Mutating an antibody Fv against a bacterial TraR/DksA family transcriptional regulator

The binder covers a mostly helical surface of its target, a bacterial TraR/DksA family transcriptional regulator. The site centres on a hydrophobic patch near the C-terminus, bordered by charged side chains. All structures and binding effects described here are computed predictions, and none has been measured.

Target sequence: MNKEERALLKQKIIDTIQQTREEIRHLEDATQPIAPENAIGRVSRMDAINNKSVSEATLRSAKKKLSNLEAALTKVDLPEFGICVRCKQAIPPARLMFMPQSNRCVRCAER

Starting design: VH: EVTLKESGPALVKPTQTLTLTCTFSGFPNFRALGAVGWIRQPPGKALEWLANITSSNNKFYNPSLKNRLTISKDTSKNQVVLTMTNMDPVDTATYYCARVKDLRLDVWGQGTMVTVSS VL: DIQMTQSPSSLSASVGDRVTITCLASEDIYGELAWYQQKPGKAPKLLIYAADILESGVPSRFSGSGSGTDYTLTISSLQPEDFATYYCQQIDKYPLTFGGGTKVEIK

The two are predicted to dock like this:
């Protein structure tokens, strides 16, 4: 990965971190507890419980994505970043942009 | 078996916004699908990549169409949505959605023809 | 952006012929190339990725080769169902780009 490609990837990681932090803030607001004595009928309450469960799963996924992106950002300037650990060839820039945490090229990842 | 199907209007007037929906089945959710991309093909012409979206909400756009494209997902409906603003007759094409597996397009929808005319 | 140039733009061949389609990248793509087949009125179908890896379910008469900027799709013995247009696509870096296509006509 050349100098220009590394700079573009680093900026993409930074931008995605910012977007993910905003998503997490929104999702944390959406996961507020549902009161069991709510006056809404049982069907409406079940819909609210189901929506909360989906939001909580999405929140957990967003936090994991953020953790992975922060780890990638700490490593992006290292010489071995973007090099396949198996065949030692460069991982394509589009693959790194698509999956910043990838440490294998597609050929080695399928073995 | 994974299937994808495009839906949207067959006819759009110039300057209008096109909204296309990709609905997928054969997976329990979008996360298991991985990523979805949009490709178009003007009649008798080559394929053109438009946009990708991942299950983790990373978005990638063809810069020749930047500022016109927005890609999003609705995981509760197993859908990916593409909007394209300011349509022009040159945007007349068949629009495909496809599963993106390690950037290759391994499963395609049947396509939907969109005609842009007055 | 990486431009992909396919040649020829069209060809005619007989059943049983060996057919070769080429794809030239404007810069090195390090084997990050996919091949697609599209029959008239149908969506494209993935044949090959990573330049030479055959997608599951694709007949073994299809093969890919090449490195650097020069890539080739070969059909070792053309069959009637191989009448189609073939596209290459580079997936080395964004924006992802396709070749102009090669139409194969069977005579």
């Amino acid at each position: 990965m050349n100098k220009e490609e590394r700079a573009l990837l680093k900026q993409k990681i930074i931008d995605t971190i910012q977007q993910t932090r905003e998503e997490i803030r929104h999702l944390e607001d959406a996961t507020q507890p549902i009161a069991p004595e709510n006056a809404i009928g049982r069907v409406s309450r079940m819909d609210a419980i189901n929506n909360k469960s989906v939001s909580e799963a999405t929140l957990r996924s967003a936090k994991k994505k953020l953790s992975n992106l922060e780890a990638a950002l700490t490593k992006v300037d290292l010489p071995e970043f973007g090099i396949c650990v198996r065949c030692k060839q460069a991982i394509p820039p589009a693959r790194l942009m698509f999956m910043p945490q990838s440490n294998r090229c597609v050929r080695c990842a399928e073995r | 078996e994974v299937t994808l199907k495009e839906s949207g209007p067959a006819l759009v007037k110039p300057t209008q916004t096109l909204t296309l929906t990709c609905t997928f089945s054969g997976f329990p959710n979008f996360r298991a699908l991985g990523a979805v991309g949009w490709i178009r093909q003007p009649p008798g012409k080559a394929l053109e990549w438009l946009a990708n979206i991942t299950s983790s909400n990373n978005k990638f756009y063809n810069p020749s169409l930047k500022n016109r494209l927005t890609i999003s997902k609705d995981t509760s409906k197993n859908q990916v949505v593409l909007t394209m603003t300011n349509m022009d007759p040159v945007d007349t094409a068949t629009y495909y959605c496809a599963r993106v597996k390690d950037l290759r397009l391994d499963v395609w929808g049947q396509g939907t023809m969109v005609t842009v005319s007055s | 952006d990486i431009q992909m140039t396919q040649s020829p733009s069209s060809l005619s061949a007989s059943v049983g012929d060996r057919v070769t389609i080429t794809c030239l990248a404007s810069e090195d793509i390090y084997g990050e190339l996919a091949w697609y087949q599209q029959k008239p009125g149908k969506a494209p179908k993935l044949l090959i990725y990573a330049a030479d890896i055959l997608e599951s379910g694709v007949p073994s008469r299809f093969s890919g080769s090449g490195s650097g900027t020069d890539y080739t799709l070969t059909i070792s013995s053309l069959q009637p169902e191989d009448f189609a247009t073939y596209y290459c696509q580079q997936i080395d870096k964004y924006p992802l780009t396709f070749g102009g296509g090669t139409k194969v006509e069977i005579k």

HC and LC mark the binder's heavy and light chains, and numbering runs sequentially along each chain. At the start, HC Ala35, Thr54, Phe60, Val100 and Leu103 surround target Phe98. Nearby, HC Asp102, HC Arg104 and LC Asp52 form salt bridges with target Arg95, Glu110 and Arg107, respectively. Each round makes one mutation in the incumbent, the best design so far.

Round 1. Q: After the LC p.Tyr94Phe mutation, does predicted binding go down? A: No, it goes up, and the mutation is kept. Either ring at this CDR-L3 position rests against target Ala94 and Met97, so removing the hydroxyl may suit these nonpolar neighbours. Elsewhere, HC Asn52 gains contact with target Phe98, while HC Ser56 loses a backbone hydrogen bond to target Lys65 and LC Lys93 leaves target Pro93.

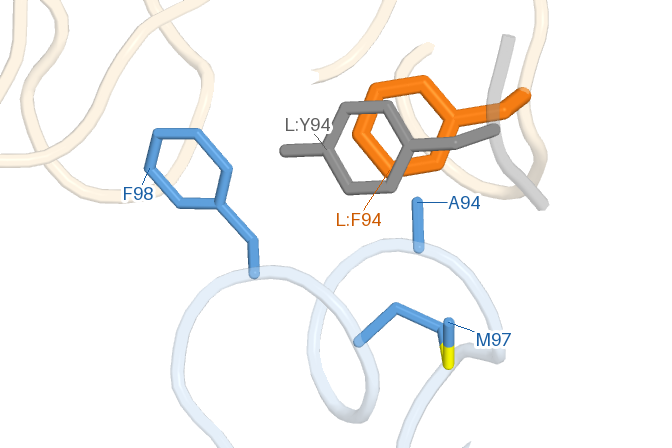
LC p.Tyr94Phe is shown with the old side chain in gray, the new one in orange, and target Ala94, Met97 and Phe98 in blue. Throughout, dashed lines are the polar contacts of just the one model drawn; the description keeps to bonds found in a majority of the models.

Round 2. Q: Does HC p.Phe60Val compromise predicted binding relative to the incumbent? A: Yes, it does, so phenylalanine stays. Its ring, in CDR-H2, lies against target Lys12, Met97 and Phe98, whereas valine only grazes Phe98. The smaller side chain probably leaves a gap that new contacts elsewhere, including one between LC Phe94 and target Phe98, cannot offset.

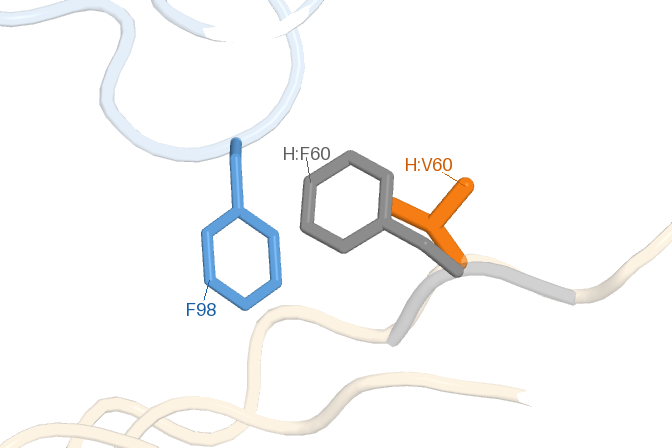
HC p.Phe60Val is shown beside target Phe98, with the old binder superimposed on the new pose.

Round 3. Q: Would the HC p.Ser56His variant be a stronger or a weaker candidate for binding? A: Weaker, the prediction suggests, and it is set aside. Histidine preserves this CDR-H2 serine's hydrogen bond to target Lys65 and adds packing against it. The contacts do not explain the decline, though the bulkier ring may be harder to accommodate.

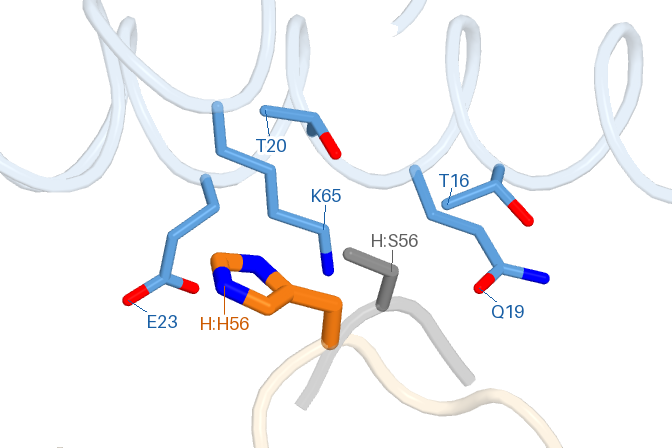
HC p.Ser56His appears with target Thr16, Gln19, Thr20, Glu23 and Lys65.

Round 4. Q: Does predicted binding drop after the LC p.Lys93Phe mutation? A: Yes, steeply, and the incumbent stands. This CDR-L3 lysine only brushes target Ala94, yet the phenylalanine variant cannot be placed reliably on the target. So slight a contact does not account for the large cost of exchanging a flexible, charged side chain for an aromatic one.

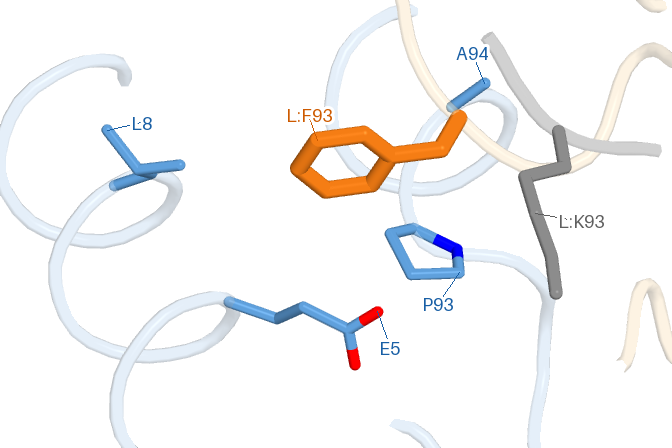
LC p.Lys93Phe appears with target Glu5, Leu8, Pro93 and Ala94.

Round 5. Q: Does HC p.Arg104Asn compromise modelled binding? A: No, it roughly matches the incumbent, which stays. The CDR-H3 arginine forms a salt bridge with target Glu110, while the shorter, neutral asparagine makes no lasting target contact. LC Lys93 regains contact with target Pro93. The bridge appears dispensable, at least with this replacement.

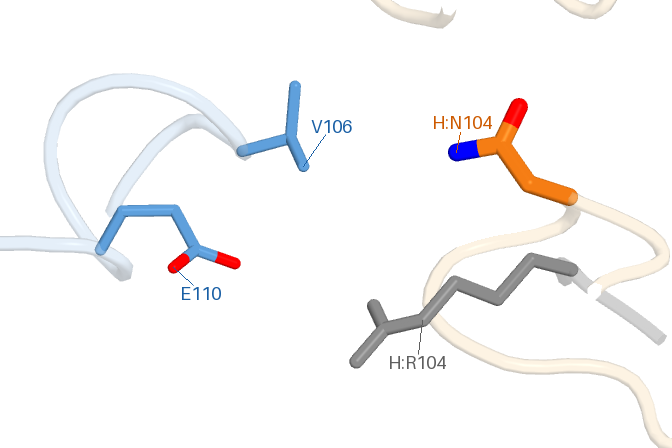
HC p.Arg104Asn is drawn with target Val106 and Glu110.

Round 6. Q: Would LC p.Asp92Lys make a stronger or a weaker binder? A: Neither; it is predicted to be about equivalent and is not adopted. This CDR-L3 position hydrogen-bonds to target Ala94 backbone to backbone, which may be why it tolerates a charge reversal. Lysine adds packing against target Pro93, while HC Leu103 loses contact with target Arg95.

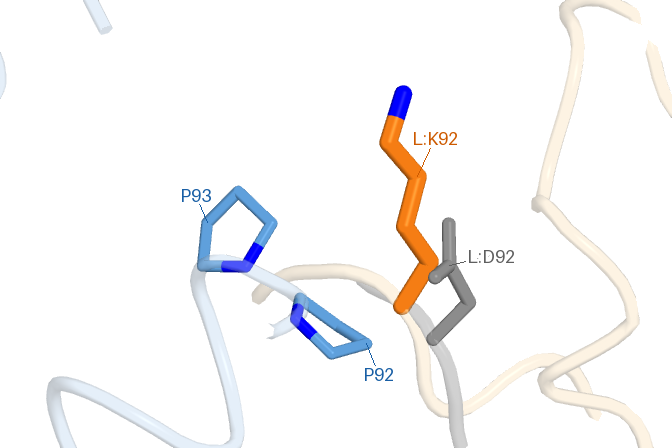
LC p.Asp92Lys is drawn with target Pro92 and Pro93.

Round 7. Q: After the HC p.Asn58Asp mutation, is binding expected to go down? A: Yes, it is, so asparagine remains. From CDR-H2 it hydrogen-bonds to target Thr16, whereas aspartate only skims target Lys12, Thr16, Gln19 and Lys65. The two side chains are similar in size, so the likely cause is the added negative charge or the loss of the amide's hydrogen-bond donor.

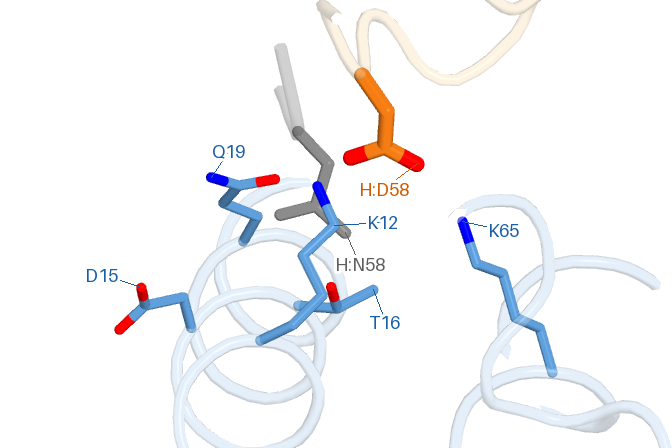
HC p.Asn58Asp appears with target Lys12, Asp15, Thr16, Gln19 and Lys65.

Round 8. Q: Does HC p.Ser56Ala compromise computed binding relative to the incumbent? A: Yes, and serine is retained. Without the hydroxyl, this CDR-H2 position loses its hydrogen bond to target Lys65 and makes only glancing contact with target Thr16 and Gln19. Since histidine keeps the bond and also fares worse, the site seems to favor a side chain that is both small and polar.

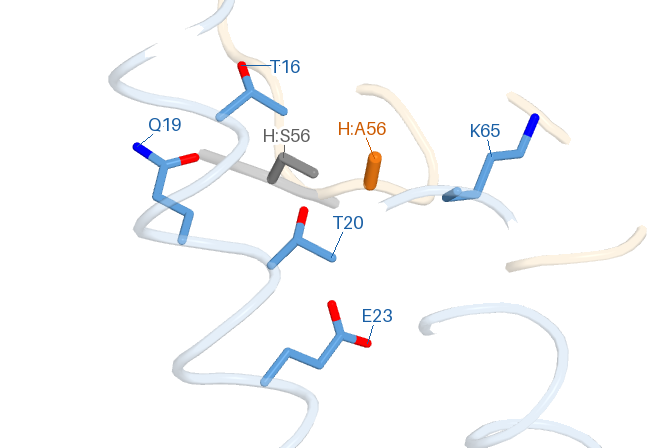
HC p.Ser56Ala appears with target Thr16, Gln19, Thr20, Glu23 and Lys65.

Round 9. Q: Would the HC p.Leu103Tyr variant be a stronger or a weaker candidate? A: Far weaker, by prediction, and it is dropped. This CDR-H3 leucine nestles against target Ala94, Arg95 and Phe98 at the heart of the interface. Tyrosine yields no dependable binding arrangement, perhaps because its longer, rigid side chain cannot fit the same space.

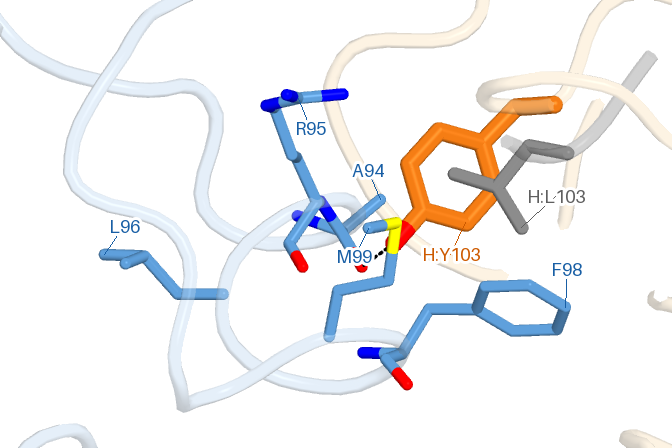
HC p.Leu103Tyr appears with target Ala94, Arg95, Leu96, Phe98 and Met99.

Round 10. Q: Does modelled binding fall after the HC p.Ala35Gln mutation? A: Yes, sharply, so alanine stays. Its methyl group, in CDR-H1, sits against target Phe98. With glutamine, the binder's placement becomes uncertain. A longer, polar side chain plausibly crowds the pocket around the target's ring.

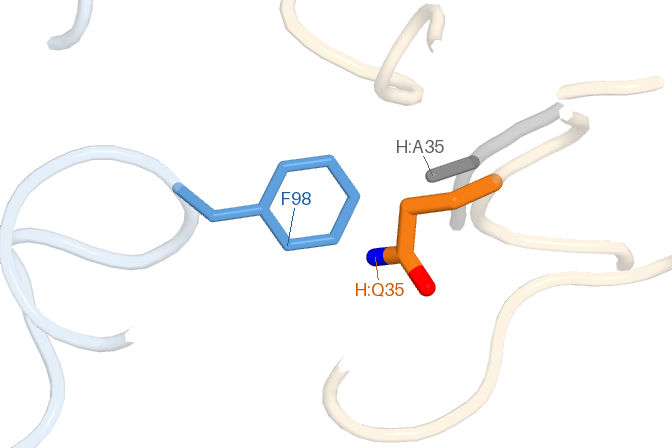
HC p.Ala35Gln is shown beside target Phe98.

Round 11. Q: Does LC p.Asp52Gln compromise predicted binding? A: No, it is about level with the incumbent, which stays. The CDR-L2 aspartate's salt bridge to target Arg107 disappears, and glutamine finds no steady partner. However, LC Gly31 gains a backbone hydrogen bond to that arginine and LC Ala50 packs against it, which may compensate.

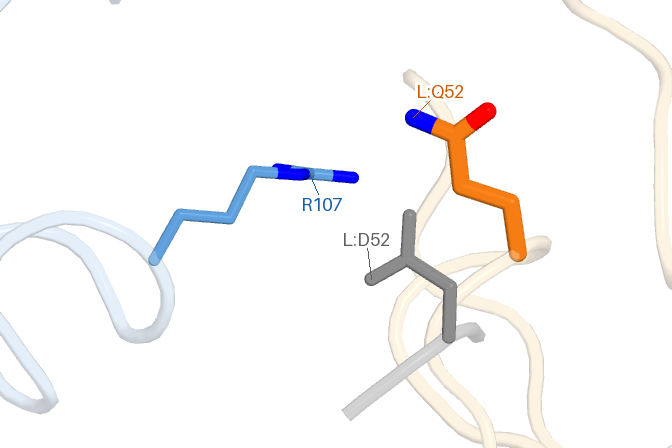
LC p.Asp52Gln is shown beside target Arg107.

Round 12. Q: Would HC p.Arg104Lys give a stronger or a weaker binder? A: Weaker, as modelled, so arginine is retained. Lysine preserves both the positive charge in CDR-H3 and the salt bridge to target Glu110, and HC Asn58 gains packing against target Thr16. These contacts leave the decline unexplained, especially as asparagine gives up the bridge without evident cost.

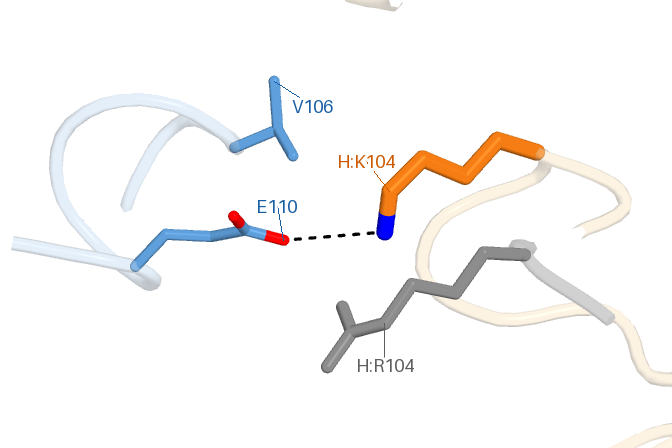
HC p.Arg104Lys is drawn with target Val106 and Glu110.

Round 13. Q: After the HC p.Arg104Ser mutation, does predicted binding go down? A: Yes, and the incumbent holds. Serine loses the salt bridge to target Glu110, but so does the tolerated asparagine. Here the framework residue LC Tyr49 also loses its hydrogen bond to that glutamate, while gaining contact with target Val106. This second loss may contribute, although it cannot explain the lysine result.

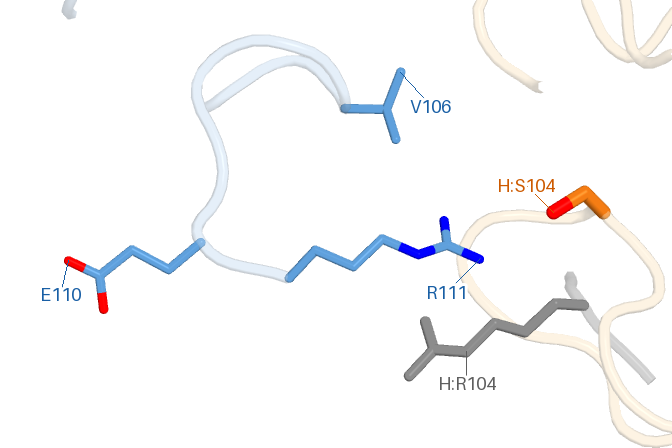
HC p.Arg104Ser is drawn with target Val106, Glu110 and Arg111.

Round 14. Q: Does HC p.Phe60Trp compromise expected binding? A: Yes, severely, and it is rejected. Phenylalanine fits against target Lys12, Met97 and Phe98, but the larger tryptophan leaves no trustworthy model of the complex. With valine also worse, this CDR-H2 position appears to need a close match in size and shape as well as hydrophobicity.

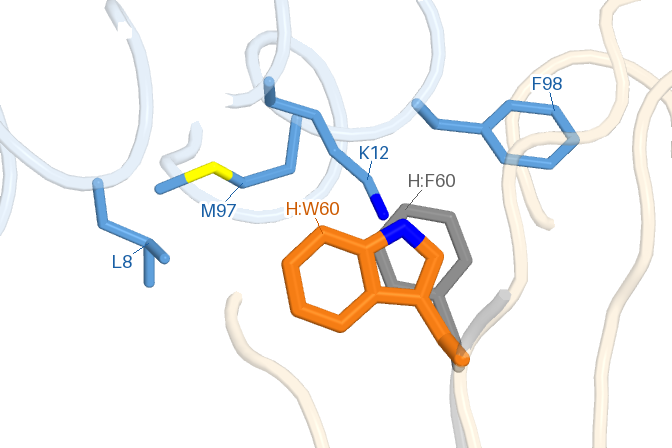
HC p.Phe60Trp appears with target Leu8, Lys12, Met97 and Phe98.

Round 15. Q: Would the LC p.Asp92Asn variant be a stronger or a weaker candidate? A: Stronger, the prediction suggests, and it becomes the incumbent. The backbone hydrogen bond from CDR-L3 to target Ala94 persists, and no contact change accounts for the gain. A neutral side chain may suit this edge of the hydrophobic patch better than either charge, which would fit lysine's merely matching aspartate.

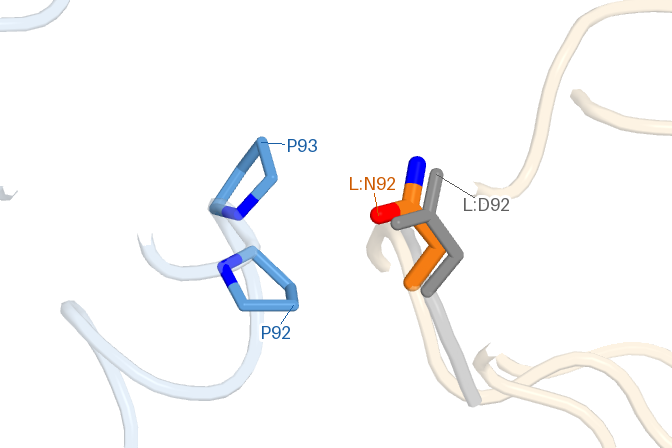
LC p.Asp92Asn is drawn with target Pro92 and Pro93.

Round 16. Q: Does computed binding drop after the HC p.Arg31Tyr mutation? A: No, it rises, and the mutation is carried forward. The CDR-H1 arginine packs against target Glu23, whereas tyrosine lies along that helix across Glu23, His26 and Leu27. HC Pro28 also gains contact with target Asn51, and HC Asn29 hydrogen-bonds to target Ser55. An uncharged side chain with a nonpolar face may help the loop settle here.

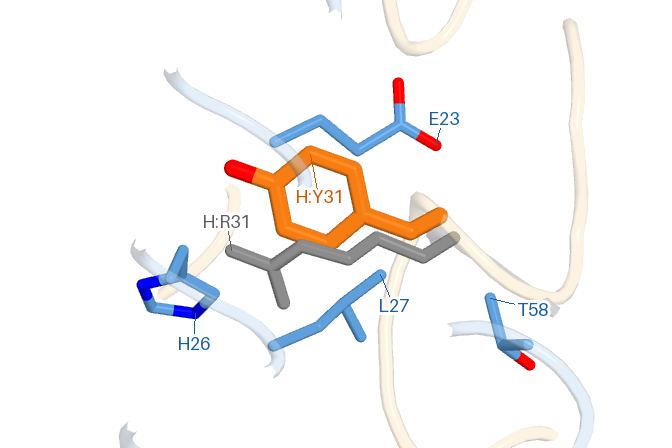
HC p.Arg31Tyr appears with target Glu23, His26, Leu27 and Thr58.

Round 17. Q: Does HC p.Ser55Tyr compromise predicted binding relative to the incumbent? A: Yes, so serine stays. This CDR-H2 serine lightly touches target Glu23 and Lys65. Tyrosine packs against that lysine, and other contacts appear, including a salt bridge from HC Lys73 to target Glu23. However, HC Pro28 parts from target Asn51 and Val54, and HC Asn29 loses its bond to target Ser55. The added bulk seems to shift the binder at a net cost.

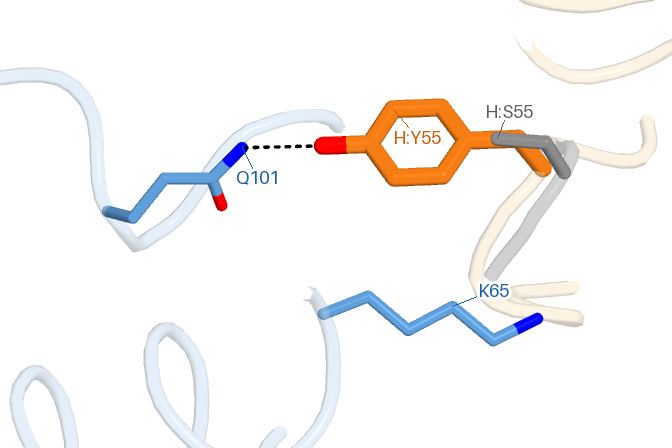
HC p.Ser55Tyr is shown with target Lys65 and Gln101, with the old binder superimposed on the new pose.

Round 18. Q: Would HC p.Tyr31Val make a stronger or a weaker binder? A: Neither; it is modelled as about equivalent, and tyrosine stays. Valine keeps the CDR-H1 contact with target Glu23 and trades target His26 and Leu27 for Thr58, while HC Asn29 loses its bond to target Ser55. Tyrosine's advantage over arginine may therefore reflect uncharged packing more than the ring itself.

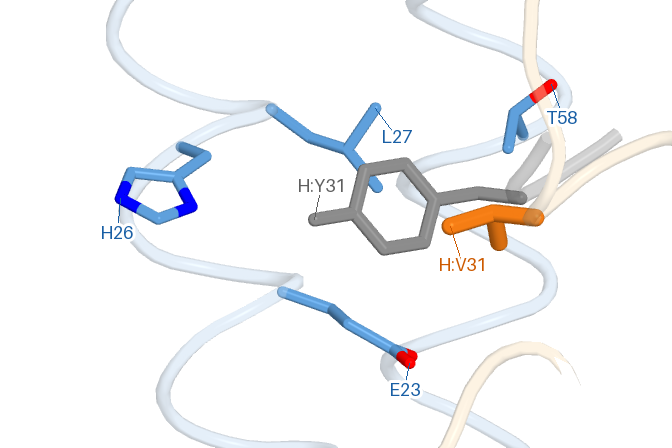
HC p.Tyr31Val appears with target Glu23, His26, Leu27 and Thr58.

The best design overall combines LC p.Tyr94Phe, LC p.Asp92Asn and HC p.Arg31Tyr, and it is predicted to bind far better than the starting design.

Final design: VH: EVTLKESGPALVKPTQTLTLTCTFSGFPNFYALGAVGWIRQPPGKALEWLANITSSNNKFYNPSLKNRLTISKDTSKNQVVLTMTNMDPVDTATYYCARVKDLRLDVWGQGTMVTVSS VL: DIQMTQSPSSLSASVGDRVTITCLASEDIYGELAWYQQKPGKAPKLLIYAADILESGVPSRFSGSGSGTDYTLTISSLQPEDFATYYCQQINKFPLTFGGGTKVEIK

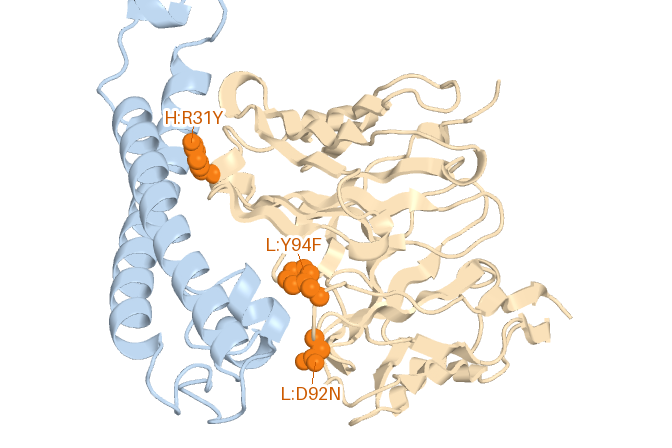
The final complex shows the target in pale blue and the binder in pale orange, with side chains that differ from the start as orange spheres.

Against this target, the predictions favor a closely fitted, largely hydrophobic pocket around target Phe98, with a small alanine at HC 35, phenylalanine at HC 60 and leucine at HC 103. Beside it, they favor phenylalanine at LC 94 and a neutral asparagine at LC 92, both meeting target Ala94. Along the neighbouring helices, they prefer small, polar serines at HC 55 and 56, an amide at HC 58, and an uncharged packing residue such as tyrosine or valine at HC 31.

The salt bridges from LC 52 and HC 104 appear less essential, though the replacement matters: glutamine is tolerated at the former and asparagine at the latter, where lysine and serine fare worse. The predictions argue against shrinking HC 60 or making HC 58 acidic, and most strongly against added bulk at HC 35, 60 or 103 and phenylalanine in place of LC Lys93.